The site on the YokE-like PH domain-containing protein from Bacillaceae posed a problem of mixed chemistry. Aliphatic side chains shared the surface with carboxylates, a lysine and exposed backbone, so an antibody Fv had to cover nonpolar groups without leaving polar ones unpaired. The structures and binding effects described here, however plausible, were computed rather than measured.

Target sequence: MLYRHSYYCVTRSIHNGQQLYQEEECYLILSEDKITTDRNVFDLKHVFDMSYKDTVGLYGFLYLHTNKGVFSYNVKHAPDELIQIFHSLK

Starting Fv: VH: QVQLVQSGAEVKKPGASVKVSCKASGYTSGLHLNHWVRQAPGQGLEWMGRILIEEGSAKYAPRLQDRVTMTRDTSTSTVYMELSSLRSEDTAVYYCARGPILKPERQYWGQGTTVTVSS VL: DVVMTQSPLSLPVTLGQPASISCKSSQSPLYPSGVYKINWFQQRPGQSPRRLIYELSKRSSGVPDRFSGSGSGTDFTLKISRVEAEDVGVYYCMQKLDGISTFGQGTRLEIK

A model of the two together, with the target as the first chain:
């Protein structure tokens, strides 16, 4: 494990006709050969770039640019060190 | 304060191997990449590869990947480059360069190691 | 492989005048995020190389501000605003793409 960055999974459910919002802390883990999230394992050679968009809202967005498209992750802290380490490898 | 000190000059026959070392005489924390770059007499720079010191993972120039191996000893802040099946065209000065990933403005270079491959 | 082609290969310059060195890549080294990983190196006679510029335009520690890097697409430039005697040497561009780096062939800067 080279670096770990928190992201947040937001789920919406309906209980008795009411919407419930749940936030769960998840981790994006960068290693020398892969990126691991709660739902995906990406081979690092298939991840072409990593970028971040700050917003005025609760979350900024971390993007993985892959051979299968762009994957988005809600982050509360700018992932500057994660991106810097990723870029040093690629 | 960081200085990279490389091992001494080597004279080798074709077909042999050479192993060059590069040791830091200072310490910095965090992840470091160590690059190896060579320069044949009168020629330009050729990137050979790099090693992520803390993990030991290396990436090599495709032209050399079958003959080069990079390793490290984290306890001594030392990295090694081994080049096998030497040819006369491998005669060069071999440089190491190292920098902390999270302070990319910093990069340190070794003094160079002359490797001569003579028939 | 990405090929880096420098021009000119020999650059005689008058002390105190500007110098400009060009580097062209055989394919765009642009990352989807808009980043170029272009580095410039200086090698003075008899010395180890040193890096001047990283990530297109950022100066390494201790590099004077008379050195600047720029470019886009496949065309990259190192500029020296006022050449000094200690600037004599060979200058190399280097790109990184997918973790593999390649140098240009070098540009020899000489004082007229």

Residues are numbered sequentially along each chain; binder residues are marked VH or VL, and unmarked residues belong to the target. Initially, VH Leu31 and VH Leu52 lay against Leu2, CDR-H3 covered the helix from Glu81 to Ser88, and VL engaged Asp49, His87 and Lys90. Each mutant was compared with the parent sequence, the best design at that point.

## VH 55 and VL 32

VH Glu55Phe with VL Pro32Leu gave a poorer predicted binder. The phenylalanine removed a like charge near Glu32, and the leucine added a backbone hydrogen bond to Asp49. Both changes looked favorable, and although VL Lys37 lost its bond to the Lys90 backbone, the contacts did not clearly explain the decline.

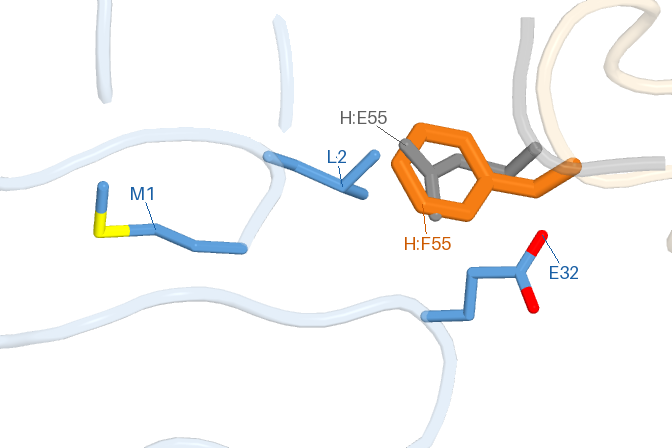
VH Glu55Phe beside Leu2 and Glu32, with the old side chain gray, the new one orange and target residues blue. In every panel, a dashed line is a polar contact in that particular model; the text follows the consensus of the predictions, so the two can differ.

## VH 34 and 57, VL 35

VH Asn34Leu, VH Ser57Thr and VL Val35His were together expected to help, and entered the parent sequence. The threonine preserved a hydrogen bond to Glu32, the histidine newly reached His87, and VH 34 still made no lasting contact. Salt bridges appeared from VH Arg50 to Glu32 and from VL Asp98 to Lys90, suggesting improved charge pairing.

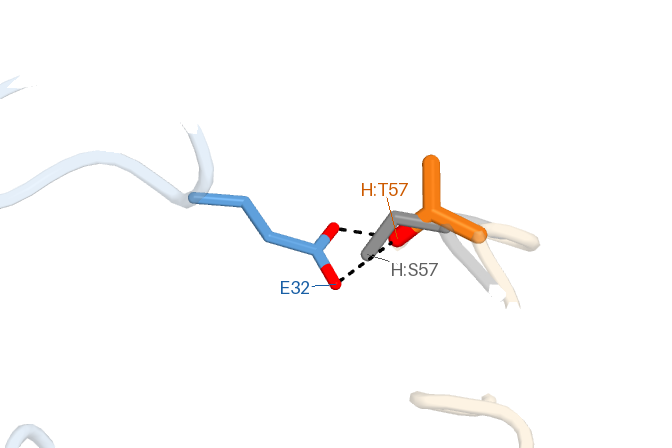
VH Ser57Thr next to Glu32.

## VH 52, 55 and 102

Combining VH Leu52Tyr, VH Glu55Tyr and VH Leu102Asn produced a far poorer predicted binder, with no reliable placement on the target. The original residues had covered Leu2 and the helix around Ile85. Tyrosines may have fitted the former badly, while asparagine offered the latter less nonpolar surface.

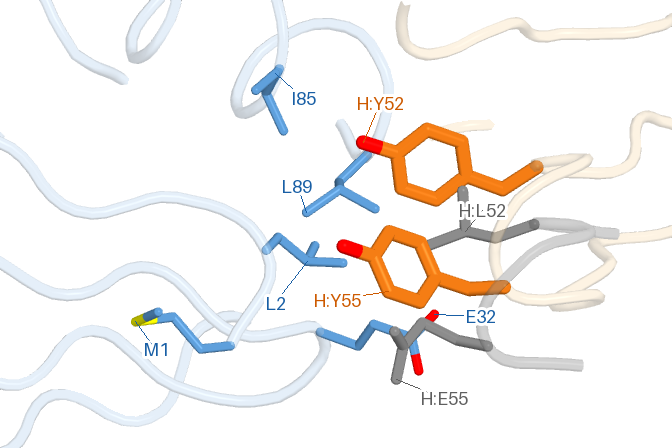
VH Leu52Tyr and VH Glu55Tyr near Leu2 and Glu32.

## VH 52 and 102

VH Leu52Asp with VH Leu102Phe was expected to hurt severely, and the binding mode became uncertain. Aspartate would have put a carboxylate where leucine had touched nonpolar Leu2 and acidic Glu32, plausibly suiting neither, though the phenylalanine could also have contributed.

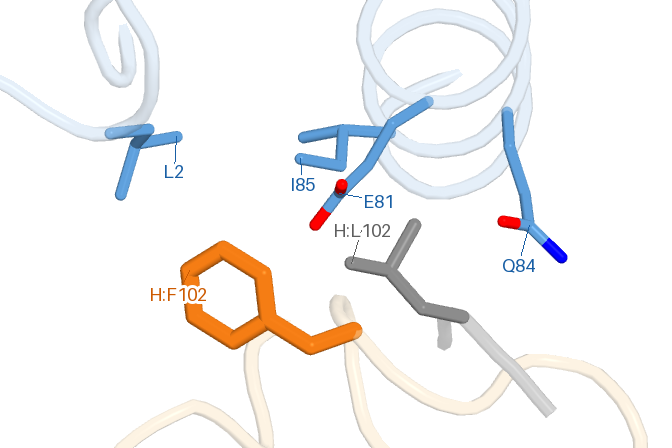
VH Leu102Phe with Glu81, Gln84 and Ile85.

## VH 33 and 52, VL 99

The mutant carrying VH Leu33His, VH Leu52Lys and VL Gly99Trp was a much poorer predicted binder and yielded no dependable complex. Polar groups replaced the leucines against Ser88 and Leu2. Tryptophan may also have obstructed the close approach that let VL Gly99 pair backbone to backbone with Lys90.

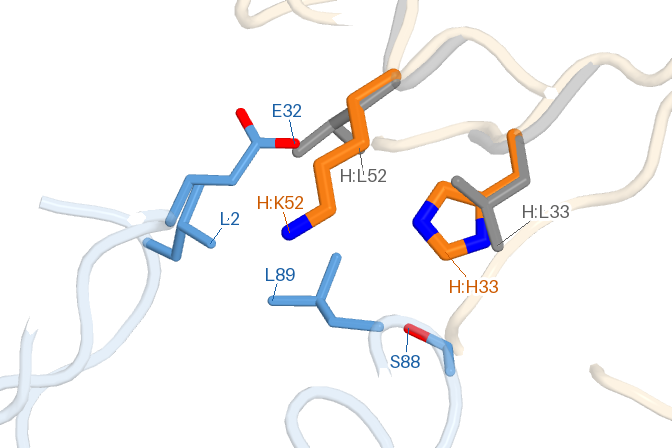
VH Leu52Lys and VH Leu33His laid onto the parent pose, near Leu2, Glu32 and Ser88.

## VH 31 and 33, VL 32

VH Leu31Trp, VH Leu33Gln and VL Pro32His were expected to hurt greatly. VH Leu31 had spanned Leu2 and Ile85, VH Leu33 had met Ser88, and the proline had rested on Phe48, Asp49 and His65. Without a trustworthy model of the mutant, the damage could not be localized.

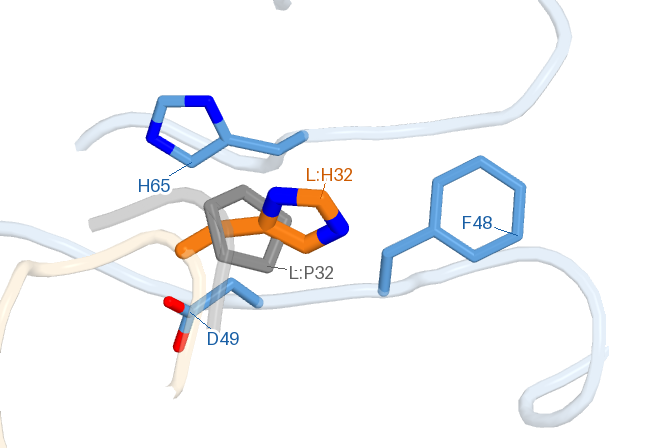
VL Pro32His among Phe48, Asp49 and His65.

## VH 102 and VL 35

Pairing VH Leu102His with VL His35Ser made a poorer predicted binder. The new histidine only grazed Glu81 and Gln84 and no longer reached Ile85, while the small serine gave up His87 for a glancing contact with Asp49. Thinner coverage of the helix was the likely cost.

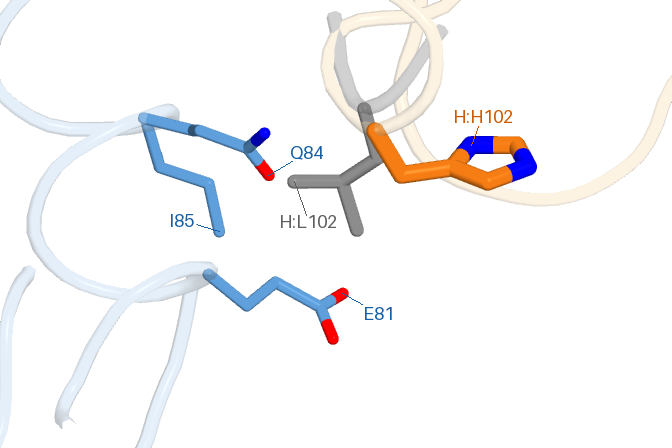
VH Leu102His alongside Glu81, Gln84 and Ile85.

## VL 37, 96 and 98

Together, VL Lys37Gly, VL Lys96Asn and VL Asp98Tyr were expected to hurt. Glycine abandoned His87, asparagine lost hydrogen bonds to the His87 and Ser88 backbone, and tyrosine lay against Lys90 without the former salt bridge. A new contact between VL Tyr31 and His87 apparently did not compensate.

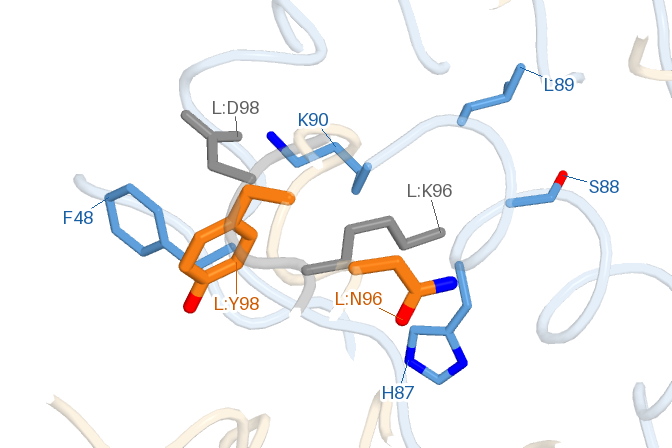
VL Lys96Asn and VL Asp98Tyr near His87, Ser88 and Lys90.

## VH 50, VL 33 and 98

VH Arg50Lys, VL Ser33Gly and VL Asp98Lys yielded a far poorer predicted binder. The salt bridges to Glu32 and Lys90 disappeared, with VH Lys50 bonding to the Ser88 backbone instead. Glycine retained the backbone bond to Asp49 but lacked serine's hydroxyl. These polar losses, perhaps compounded by repulsion between VL Lys98 and Lys90, offered a plausible explanation.

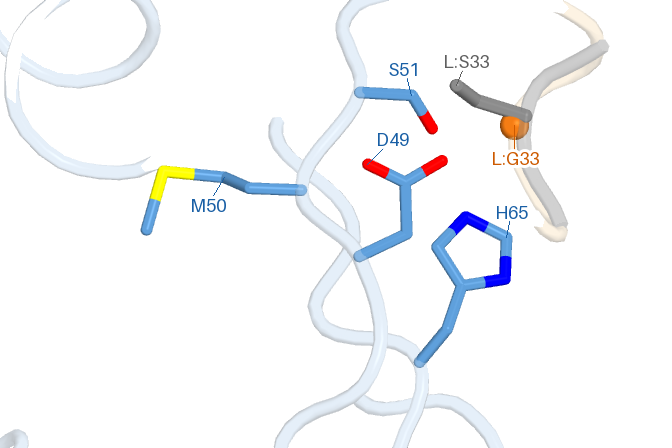
VL Ser33Gly beside Asp49, Ser51 and His65.

## VH 52 and VL 31

VH Leu52Lys plus VL Tyr31Thr was expected to hurt badly, and no convincing bound arrangement emerged. Lysine again introduced charge beside Leu2. Threonine was probably too short to replace a tyrosine that had contacted Asp49 and hydrogen-bonded to the Lys90 backbone.

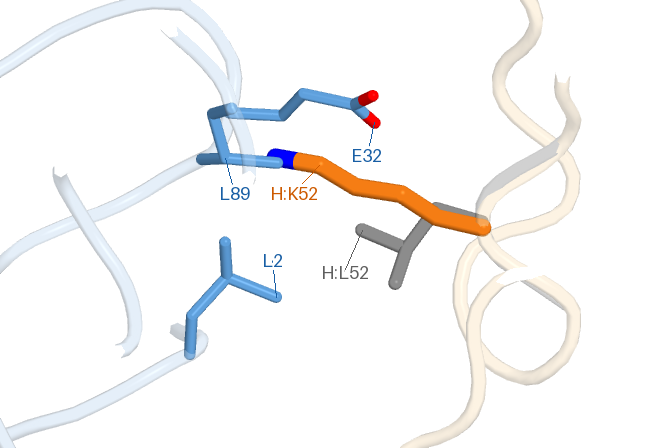
VH Leu52Lys superimposed on the parent pose, with Leu2, Glu32 and Leu89.

## VL 30 and 96

With VL Leu30Val and VL Lys96Asn, the mutant was a better predicted binder and became the parent sequence. VL 30 stayed out of steady contact, and asparagine again surrendered the bonds to the His87 and Ser88 backbone, while VL Tyr31 gained one to the His87 backbone. Since the Lys90 salt bridge also vanished, the contacts explained the gain poorly. VL Lys96Asn had now appeared with opposite outcomes, suggesting that its companion edits mattered.

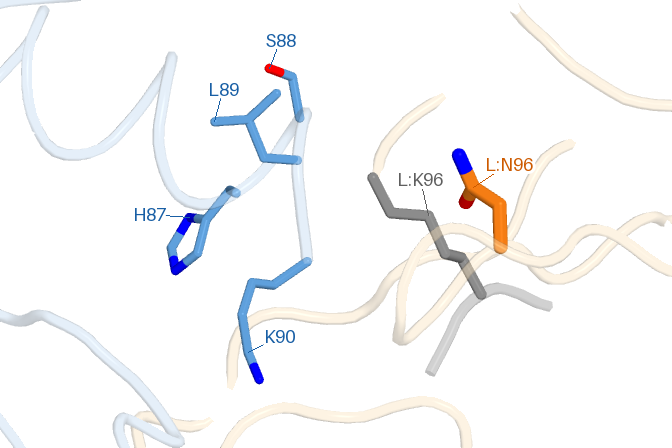
VL Lys96Asn with His87, Ser88 and Lys90.

## VH 57, VL 32 and 35

VH Thr57Ser, VL Pro32Ile and VL His35Val left predicted binding about unchanged, so the parent sequence was retained. Serine still bonded to Glu32, and valine still touched His87. Isoleucine added a backbone bond to Asp49, possibly offset by the loss of the bond from VH Ile101 to Gln84.

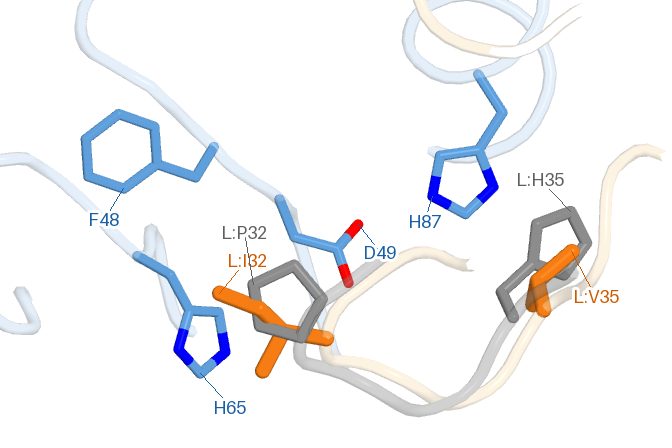
VL Pro32Ile and VL His35Val near Asp49, His65 and His87.

## VH 31 and 50, VL 37

Introducing VH Leu31Met, VH Arg50Met and VL Lys37Tyr gave a much poorer predicted binder whose orientation was unresolved. The arginine had by then only brushed the target. Disturbing the leucine's fit against Leu2 and Ile85, or the lysine's bonds to the His87 and Lys90 backbone, may have mattered, although an indirect role for arginine remained possible.

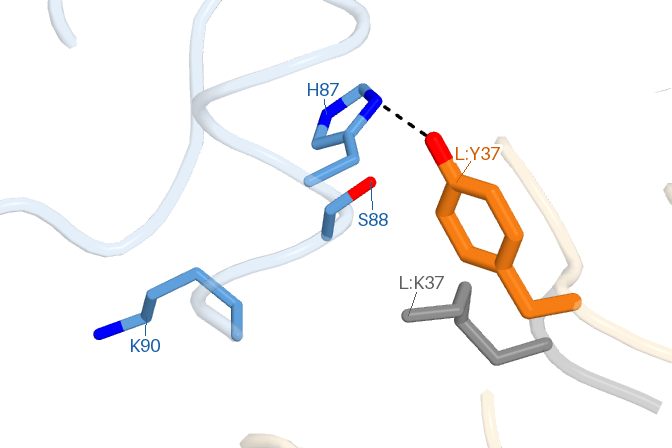
VL Lys37Tyr beside His87, Ser88 and Lys90.

## VH 50, 52 and 104

VH Arg50Asp, VH Leu52Val and VH Pro104Ser were expected to hurt severely, and the Fv could not be placed reliably. Aspartate may have repelled Glu32, the shorter valine may have fallen short of Leu2, and serine replaced a ring that had rested on Gln84.

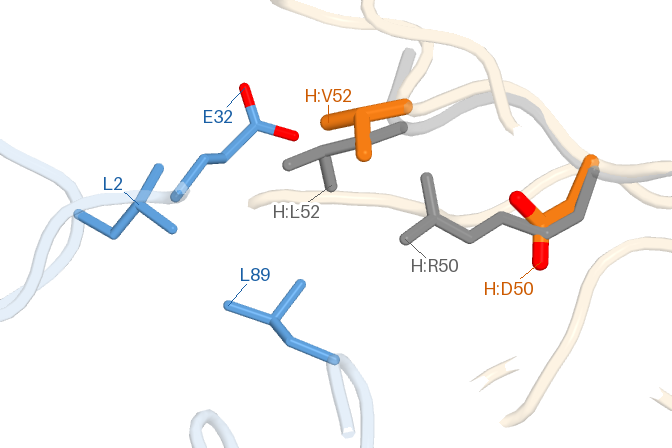
VH Leu52Val and VH Arg50Asp mapped onto the parent pose, near Leu2 and Glu32.

## VH 102, VL 33 and 99

The combination of VH Leu102Phe, VL Ser33Val and VL Gly99Ala was a far poorer predicted binder, lacking a credible bound structure. Valine could not reproduce serine's side-chain bond to Asp49, and phenylalanine may have matched the helix less well than leucine. The glycine had only skimmed Leu89 and Lys90.

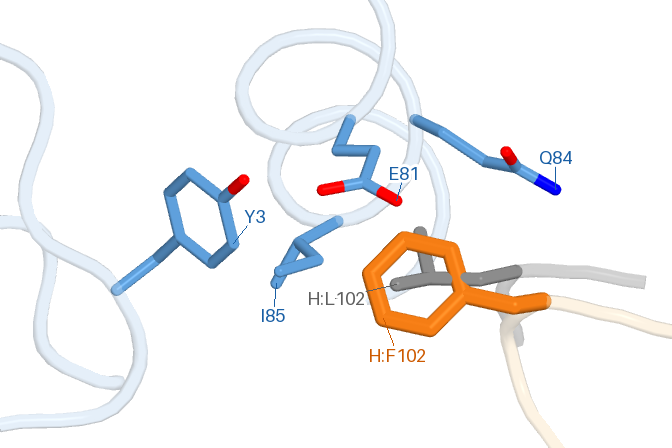
VH Leu102Phe with Tyr3, Glu81, Gln84 and Ile85.

## VH 33 and 100, VL 29

VH Leu33Phe, VH Pro100Gln and VL Pro29Leu were expected to help and were carried forward. Phenylalanine kept the contact with Ser88, while neither proline nor its replacement steadily touched the target. VL Ser33 gained a hydrogen bond to His87 as VL Tyr31 lost one, and VL Asp98 paired its backbone with that of Lys90. Removing the prolines may have let the loops resettle, but no edit was isolated.

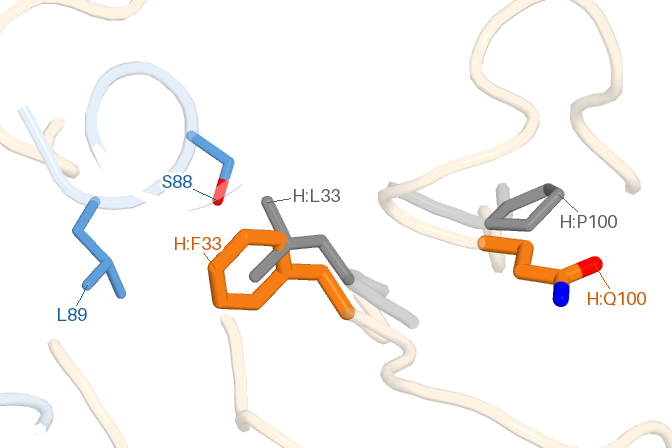
VH Leu33Phe and VH Pro100Gln near Ser88 and Leu89.

## The resulting design

This mutant was the best overall, a far better predicted binder than the starting Fv, with a confidently modelled interface. It carried Leu33Phe, Asn34Leu, Ser57Thr and Pro100Gln in VH, and Pro29Leu, Leu30Val, Val35His and Lys96Asn in VL.

Final sequence: VH: QVQLVQSGAEVKKPGASVKVSCKASGYTSGLHFLHWVRQAPGQGLEWMGRILIEEGTAKYAPRLQDRVTMTRDTSTSTVYMELSSLRSEDTAVYYCARGQILKPERQYWGQGTTVTVSS VL: DVVMTQSPLSLPVTLGQPASISCKSSQSLVYPSGHYKINWFQQRPGQSPRRLIYELSKRSSGVPDRFSGSGSGTDFTLKISRVEAEDVGVYYCMQNLDGISTFGQGTRLEIK

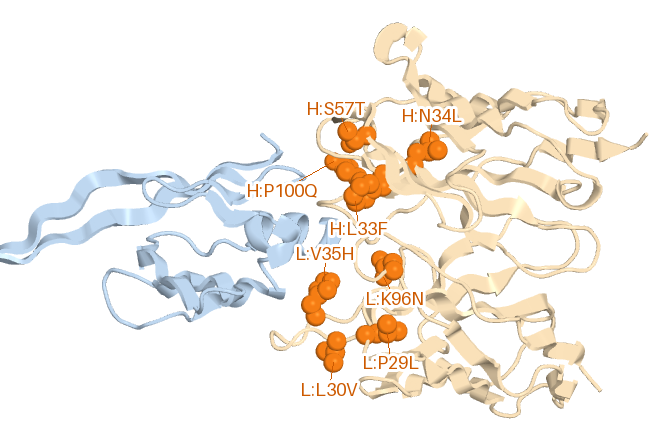
The final complex, with the target pale blue, the binder pale orange and side chains differing from the start as orange spheres.

Although edits were always grouped, the predictions favored a division of labor. VH supplied nonpolar cover: leucines at VH 31 and 52 over Leu2, VH Ile101 and VH Leu102 around Ile85, and phenylalanine or leucine at VH 33 against Ser88. Serine or threonine at VH 57 suited Glu32. VL supplied hydrogen bonds, from VL Ser33 to Asp49 and His87, and from VL Tyr31, VL Lys37 and the VL Asp98 backbone to the main chain at His87 or Lys90.

The predictions disfavored every mutant that replaced VH Leu31, VH Arg50, VH Leu52 or VH Leu102, even with similar chemistry, and every one that removed the polar side chains at VL 31, 33, 37 or 98. They favored preserving these residues while varying the neighboring loop positions.